Student: The target is a DUF2141 domain-containing protein from Sphingomonadales.

Target sequence: MSKLWRTLIAGPLVLTALAVPAYAGALGPDAAVCDAGQGPSVLVRVEGFKARTGKLRVQIYGGNAAEFLEKGKWLKRVDLPVTRSGVMDVCVGLPAAGNYAVAVRHDVDGNGKSGWSDGGGFSRNPHLSLTNLKPKHSAVVIPVGAATRTVDVVLNYRSGLSIRPIEGSR

Starting binder sequence: DEERKEFNERQADKMQAAVDLFVARGSPMAVPLAELAYAYKLENLGFLDEPDEEANAEFLRQFAEFEEIAQ

The predicted pose of the binder on its target:
């Protein structure tokens, strides 16, 4: 009588457990690598979206400055539809520990063509301008070791004559 | 190819020079031209395996209109 010997199992054994992840996990074909914290890999955290339309492209370049932003010289490329809200955490597995550069483009219309509303950014978030849309490789290079390296990238957009993050993105 | 890349870079430089001219004049055309220059430069960065030649031709056609106004 004094003991819960019986099955009150129908009780509030509340498994309000994590039925819904607040954190969506990493995105892209290499997501499992970053979710496991394994490397070499980079977790690119893209933030500061002006619009939630179109596609996001993440491209990884190696340590050779002569190949930075050159046609066909990227090592890895991930294309994803822009998510409805929040930061986009894009995982990219890498072939070895070493130096890398991250470039990000937001194709707002998703048509594969450049438009005036499109955005972009780079690892280390260098200052961009209409005359400095291709920063030097040395300004954006990051070391990546044997584990996942997290890299924050804030998108920049044209505003009048300037290229800058949207207000309130940071 | 290198010749195409050099041509595209020269066109971007011409667009930028025109932006600077319109800024110096205080022209309301400076921002519309900056929009065009930005889109052209983005198209010809290394984000695409091959820039869209039809898009580039249209950017240059629009730029010719700004060149007429600058005269």
């Amino acid at each position: 009588m004094s003991k819960l010997w019986r099955t009150l199992i129908a009780g509030p054994l509340v498994l309000t457990a994590l039925a819904v992840p607040a954190y969506a996990g990493a995105l892209g074909p290499d997501a499992a690598v970053c979710d496991a914290g394994q490397g070499p890999s980079v977790l690119v955290r893209v933030e500061g979206f002006k619009a939630r339309t179109g596609k996001l492209r993440v491209q990884i370049y190696g340590g050779n400055a002569a190949e930075f932003l050159e046609k066909g010289k990227w090592l890895k490329r991930v294309d994803l539809p822009v998510t409805r809200s929040g930061v986009m955490d894009v995982c990219v597995g890498l072939p070895a520990a070493g130096n890398y550069a991250v470039a990000v483009r937001h194709d707002v219309d998703g048509n594969g063509k450049s438009g005036w509303s499109d955005g972009g950014g780079f690892s280390r978030n260098p200052h961009l301008s209409l005359t400095n849309l291709k920063p030097k490789h040395s300004a954006v290079v990051i070391p990546v070791g044997a584990a996942t390296r997290t890299v924050d990238v804030v998108l920049n957009y044209r505003s009048g004559l300037s290229i800058r993050p949207i207000e309130g993105s940071r | 190819d290198e010749e195409r890349k050099e041509f595209n870079e020269r066109q971007a430089d011409k667009m930028q020079a025109a932006v600077d001219l319109f800024v110096a004049r205080g022209s309301p055309m400076a921002v519309p031209l900056a929009e065009l220059a930005y889109a052209y430069k983005l198209e010809n960065l290394g984000f695409l395996d091959e820039p869209d030649e039809e898009a580039n031709a249209e950017f240059l056609r629009q730029f010719a209109e700004f060149e007429e106004i600058a005269q």

All structures and binding outcomes here are computed, and none has been measured.

Suppose the binder carries E35W and L48F. In helix 2, E35 packs against target W116 and forms a salt bridge with R158, while loop residue L48 only grazes the target. Is it predicted to bind more poorly?

Tutor: Yes, far more poorly, with no reliable pose. Losing the charge pair with R158 may matter, though either bulky ring could be hard to fit.

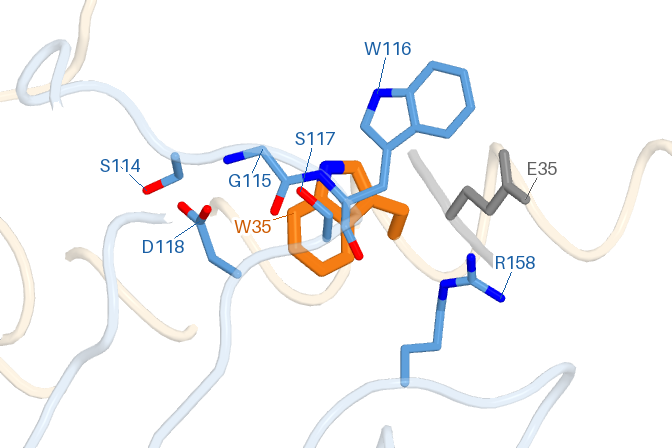
E35W is overlaid on the earlier pose near target W116 and R158, with the old side chain gray, the new one orange and target residues blue. In every panel, a dashed line is a polar contact in that particular model; only those that persist from model to model count as bonds in the text.

Student: Does the D13E, A17E, E43D variant lose predicted affinity? The first two, in helix 1, make no lasting contact; E43, in helix 2, hydrogen-bonds to target S114.

Tutor: No, it is about preserved, and we keep the starting design. D43 loses the bond to the S114 backbone but keeps the others, so a shorter acid seems tolerable.

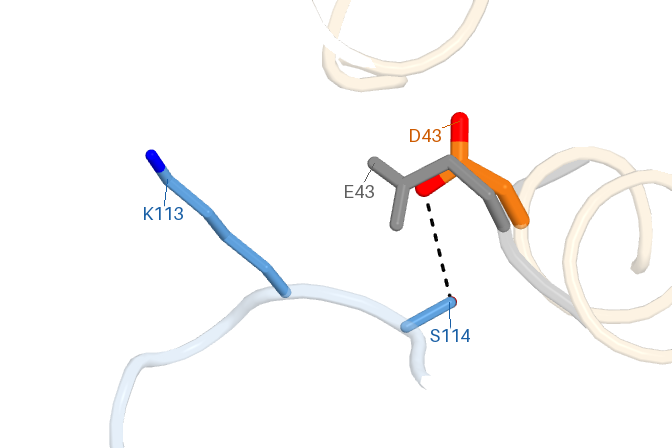
E43D is shown beside target K113 and S114.

Student: Tell me what E50R and D52L do to predicted affinity. These loop acids pair with target K71 and K113, respectively.

Tutor: They lower it sharply, leaving no trustworthy pose. Arginine may repel K71, and leucine cannot pair with K113, so this loop probably suits negative charge.

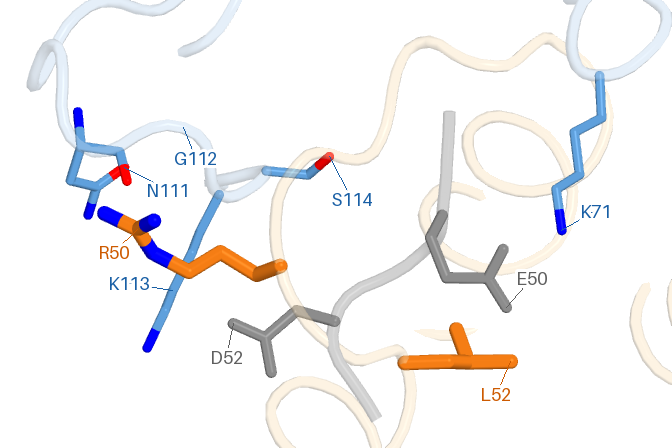
E50R and D52L are overlaid on the earlier pose near target K71 and K113.

Student: Suppose we have Q16S, A34L and E43T. Q16 in helix 1 rests on target L130 and T131, A34 in helix 2 skims L130, R158 and L161, and E43 holds S114. Is modelled binding poorer?

Tutor: Yes, much poorer. L34 packs against those neighbors, but S16 hardly reaches its partners, T43 holds S114 less fully, and binder Y38 leaves target L130. The added bulk may displace useful contacts.

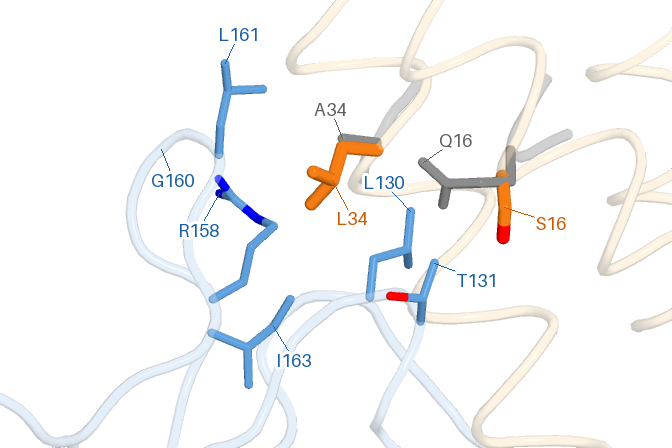
A34L and Q16S are shown with target L130, T131, R158 and L161.

Student: Does V31F with E35R and D52E lose predicted affinity? V31 in helix 2 lies against target G160 and L161; the acids pair with R158 and K113.

Tutor: Yes, heavily, and no dependable pose emerges. Placing arginine opposite target R158 is a plausible cause, though the other swaps may contribute.

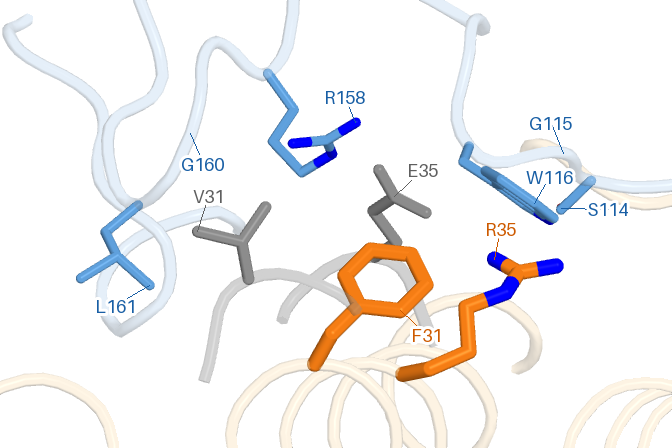
V31F and E35R are overlaid on the earlier pose near target R158, G160 and L161.

Student: Tell me what V19I, A39V and F47W do to predicted affinity. V19 in helix 1 brushes target L161, and A39 in helix 2 sits on G115. Loop residue F47 packs against the target strand at A103, V104 and R105.

Tutor: They raise it, making this the best design so far. W47 additionally reaches target L69, G120 and F122, V39 adds S114 and W116, and I19 brushes L130 too. Extra hydrophobic contact might help, but no swap can be credited yet.

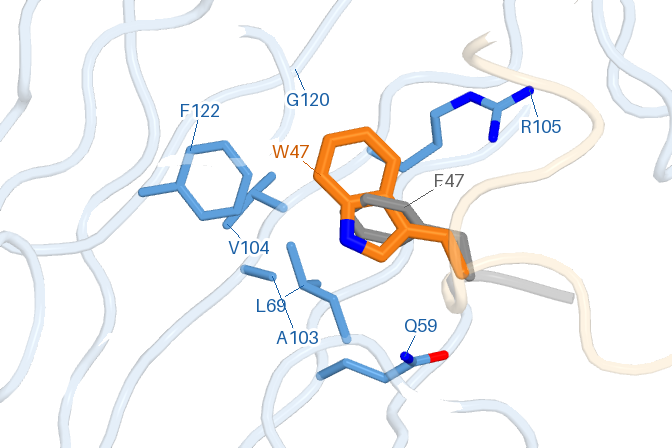
F47W is shown among target L69, A103, R105 and F122.

Student: Suppose V39A and W47F restore the original residues, replacing the valine on target S114 to W116 and the tryptophan reaching F122. Is predicted binding poorer?

Tutor: No, better, and this becomes the best design so far, carrying only V19I. A39 touches just target G115, while F47 packs against R57, Q59, A103 and R105. Binder D1 gains a salt bridge to target K71. The larger pair apparently fits less well despite touching more.

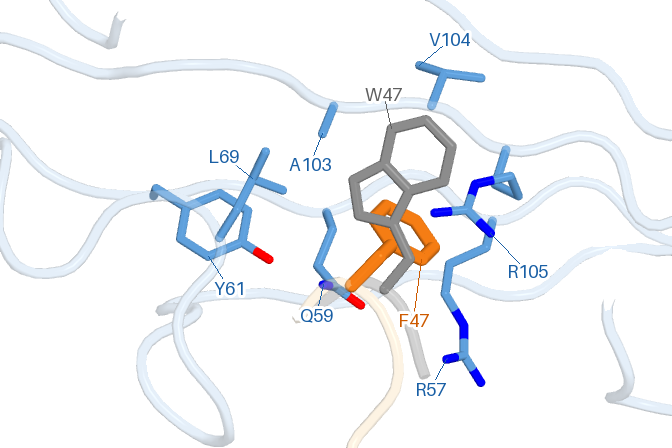
W47F is shown among target R57, Q59, A103 and R105.

Student: Does E43D with F47L and L48E lose predicted affinity? E43 holds target S114, F47 lies against A103 and R105, and L48 grazes R57.

Tutor: Yes, affinity drops. E48 gains salt bridges to target R57 and R105, but L47 no longer packs on A103 or R105, and D43 loses side-chain bonding to S114. Since E43D was tolerated earlier, the loop swaps are likelier causes.

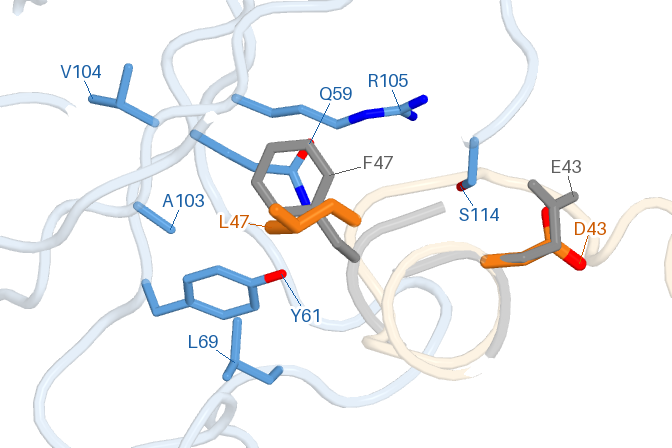
F47L and E43D are shown with target Q59, L69, R105 and S114.

Student: Tell me what K5Y, I19V and L42Q do to predicted affinity. K5 in helix 1 pairs with target E70, and I19 brushes L130 and L161. L42 in helix 2 packs against R105 and bonds to it through its backbone.

Tutor: They lower it greatly. Y5 loses the salt bridge, and Q42 trades target R105 for a backbone bond to S114. Both losses may count, as may undoing V19I, although V19 does pack on L130.

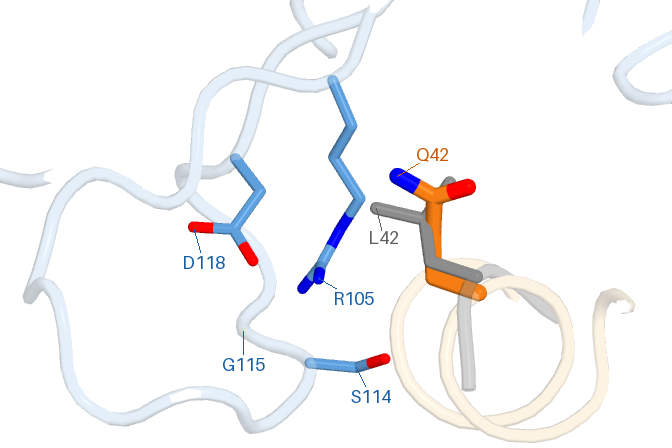
L42Q is shown near target R105 and S114.

Student: Suppose E43Y and F47W replace the glutamate bonded to target S114 and the phenylalanine against A103 and R105. Is modelled binding poorer?

Tutor: Yes, by a wide margin. W47 reaches target F122 again, while Y43 packs on K113 and S114 but makes no side-chain hydrogen bond there. Tryptophan appeared in an improved design, so suspicion leans toward the tyrosine.

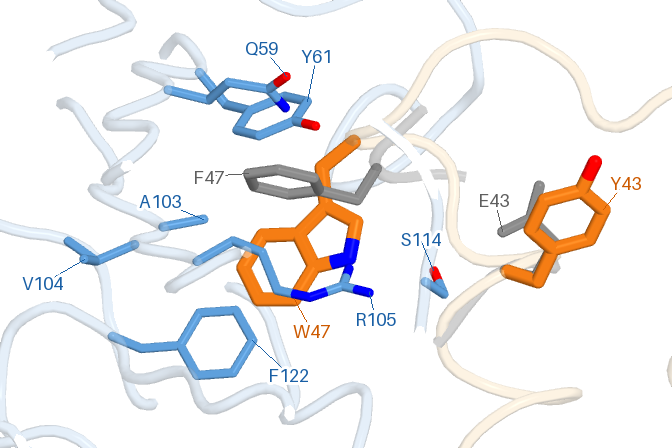
F47W and E43Y are shown with target A103, R105, F122 and S114.

Student: Does D1E with I19T and F47Y lose predicted affinity? D1, at the binder's tip, pairs with target K71, I19 skims L130 and L161, and F47 rests on A103 and R105.

Tutor: Yes, severely, with no convincing pose. Positions 19 and 47 each gain a hydroxyl, which may suit their hydrophobic neighbors poorly.

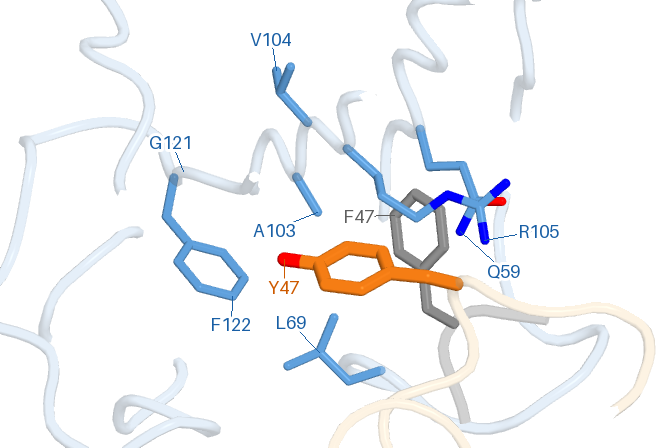
F47Y is shown among target Q59, A103, R105 and F122.

Student: Tell me what V31I and E50G do to predicted affinity. V31 touches target G160 and L161, and E50 pairs with K71.

Tutor: They lower it. I31 keeps the same partners, but G50 forfeits the salt bridge, and binder L42 leaves target R105. The lost charge and a floppier loop are plausible reasons.

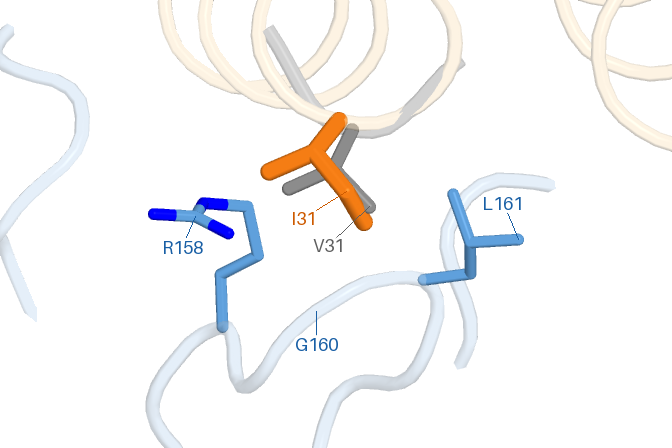
V31I is shown beside target G160 and L161.

Student: Suppose we have D1F and F59L. D1 pairs with target K71, and binder F59, in helix 3, just brushes S114. Is predicted binding poorer?

Tutor: Yes, far poorer. Neither new residue keeps a stable contact, and binder L42 and L45 leave target R105 and L133. Beyond the lost salt bridge, F59 might support the binder's fold, which these contacts cannot show.

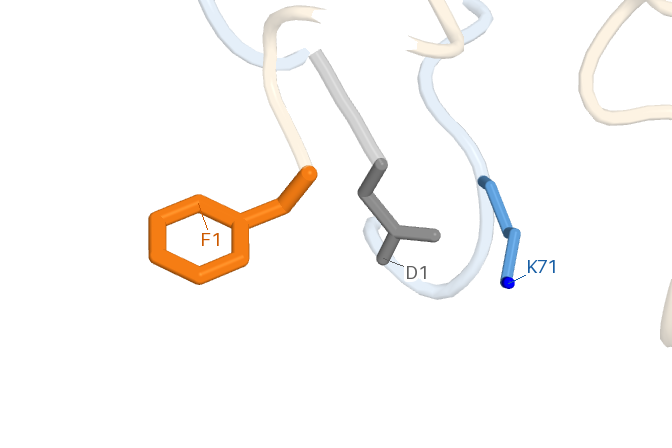
D1F is shown near target K71.

Student: Does V31E with L42M lose predicted affinity? V31 packs against target G160 and L161, and L42 against R105.

Tutor: Yes, it weakens. E31 gains a salt bridge to target R158 but leaves L161; M42 keeps its backbone bond to R105 but no longer packs there. The new charge pair apparently cannot offset the lost packing.

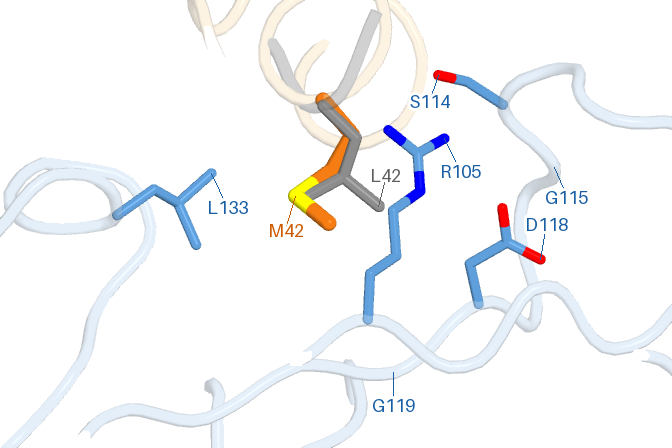
L42M is shown near target R105 and S114.

Student: Tell me what L36M and D49E do to predicted affinity. L36 in helix 2 has no regular target partner; loop residue D49 hydrogen-bonds to target W74 and pairs with R77.

Tutor: They lower it. M36 stays off the target, and E49 keeps R77 but loses W74. Aspartate's shorter reach may be what serves both partners.

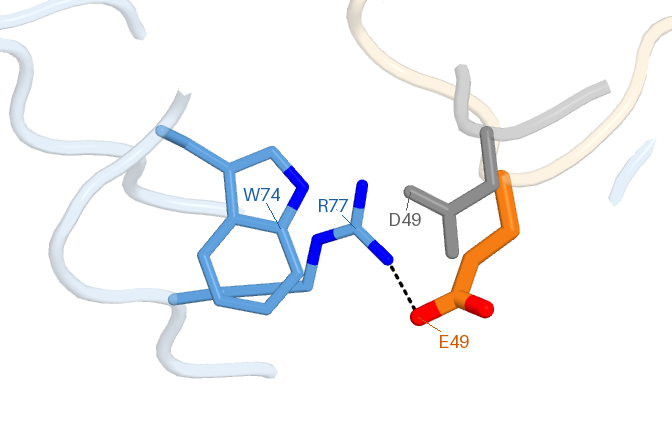
D49E is shown with target W74 and R77.

Student: Suppose we have V23E, A39L and K41M. V23 in helix 1 grazes target L161, and A39 sits on G115. K41 in helix 2 bonds to the L130 backbone and packs on L133. Is modelled binding poorer?

Tutor: Yes, much poorer. E23 packs on target L161 and L39 spreads over S114 to W116, while M41 keeps packing but loses the hydrogen bond. Binder Y38 also leaves target D118. Crowding and the missing bond could both contribute.

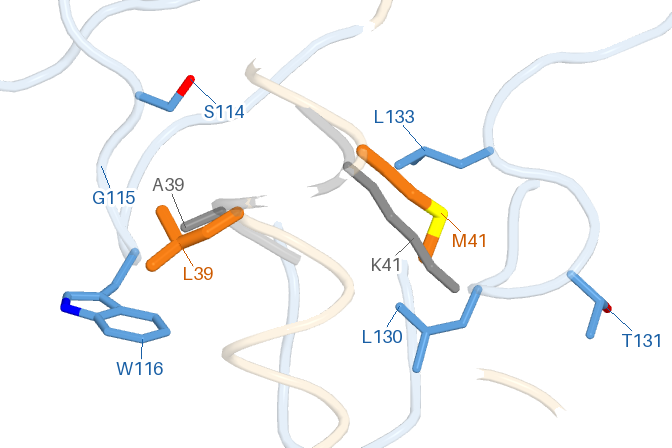
A39L and K41M are shown with target G115, W116, L130 and L133.

Student: Does E43V with L48V lose predicted affinity? E43 bonds to target S114, and L48 lightly touches R57, G112 and S114.

Tutor: Yes, a great deal. V48 stays peripheral, while V43 retains its backbone bond to target S114 but has no polar side chain to offer. That fits a preference for an acid at 43.

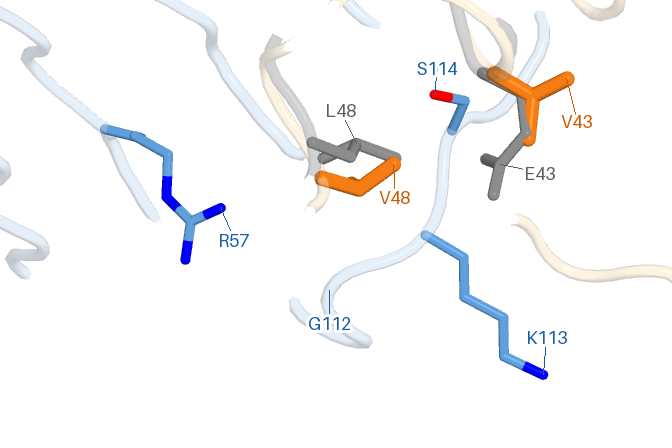
E43V and L48V are shown with target R57, G112 and S114.

Student: Which design is best overall, and what does this target want?

Tutor: The starting binder with V19I alone: DEERKEFNERQADKMQAAIDLFVARGSPMAVPLAELAYAYKLENLGFLDEPDEEANAEFLRQFAEFEEIAQ

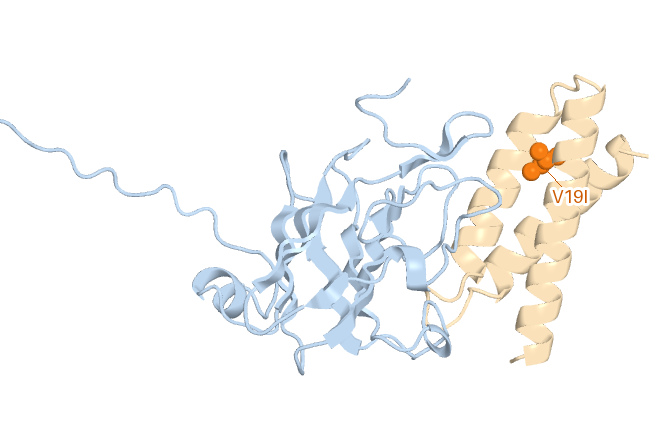
The final complex shows the target in pale blue, the binder in pale orange and the changed side chain, I19, as orange spheres.

Its interface is confidently modelled, and it is predicted to bind far better than the start. I19 only skims target L130 and L161, so its contacts do not explain the gain.

The predictions favor keeping that isoleucine and the contacts along helix 2. There, hydrophobic V31 meets target L161, acidic E35 meets R158, small A39 meets G115, K41 bonds to the L130 backbone, L42 packs on R105, and an acid at 43 holds S114. Y38 packs among target W116, L130, L133 and I163, though no swap tests it.

In the loop, they favor phenylalanine at 47 against target A103 and R105, with acidic D49, E50 and D52 facing R77, K71 and K113. Near the binder's tip, D1 and K5 pair with target K71 and E70.

Since swaps come in groups, these preferences are inferences. The predictions argue against removing or reversing the paired charges, adding bulk at 39, or trading established packing for a new salt bridge.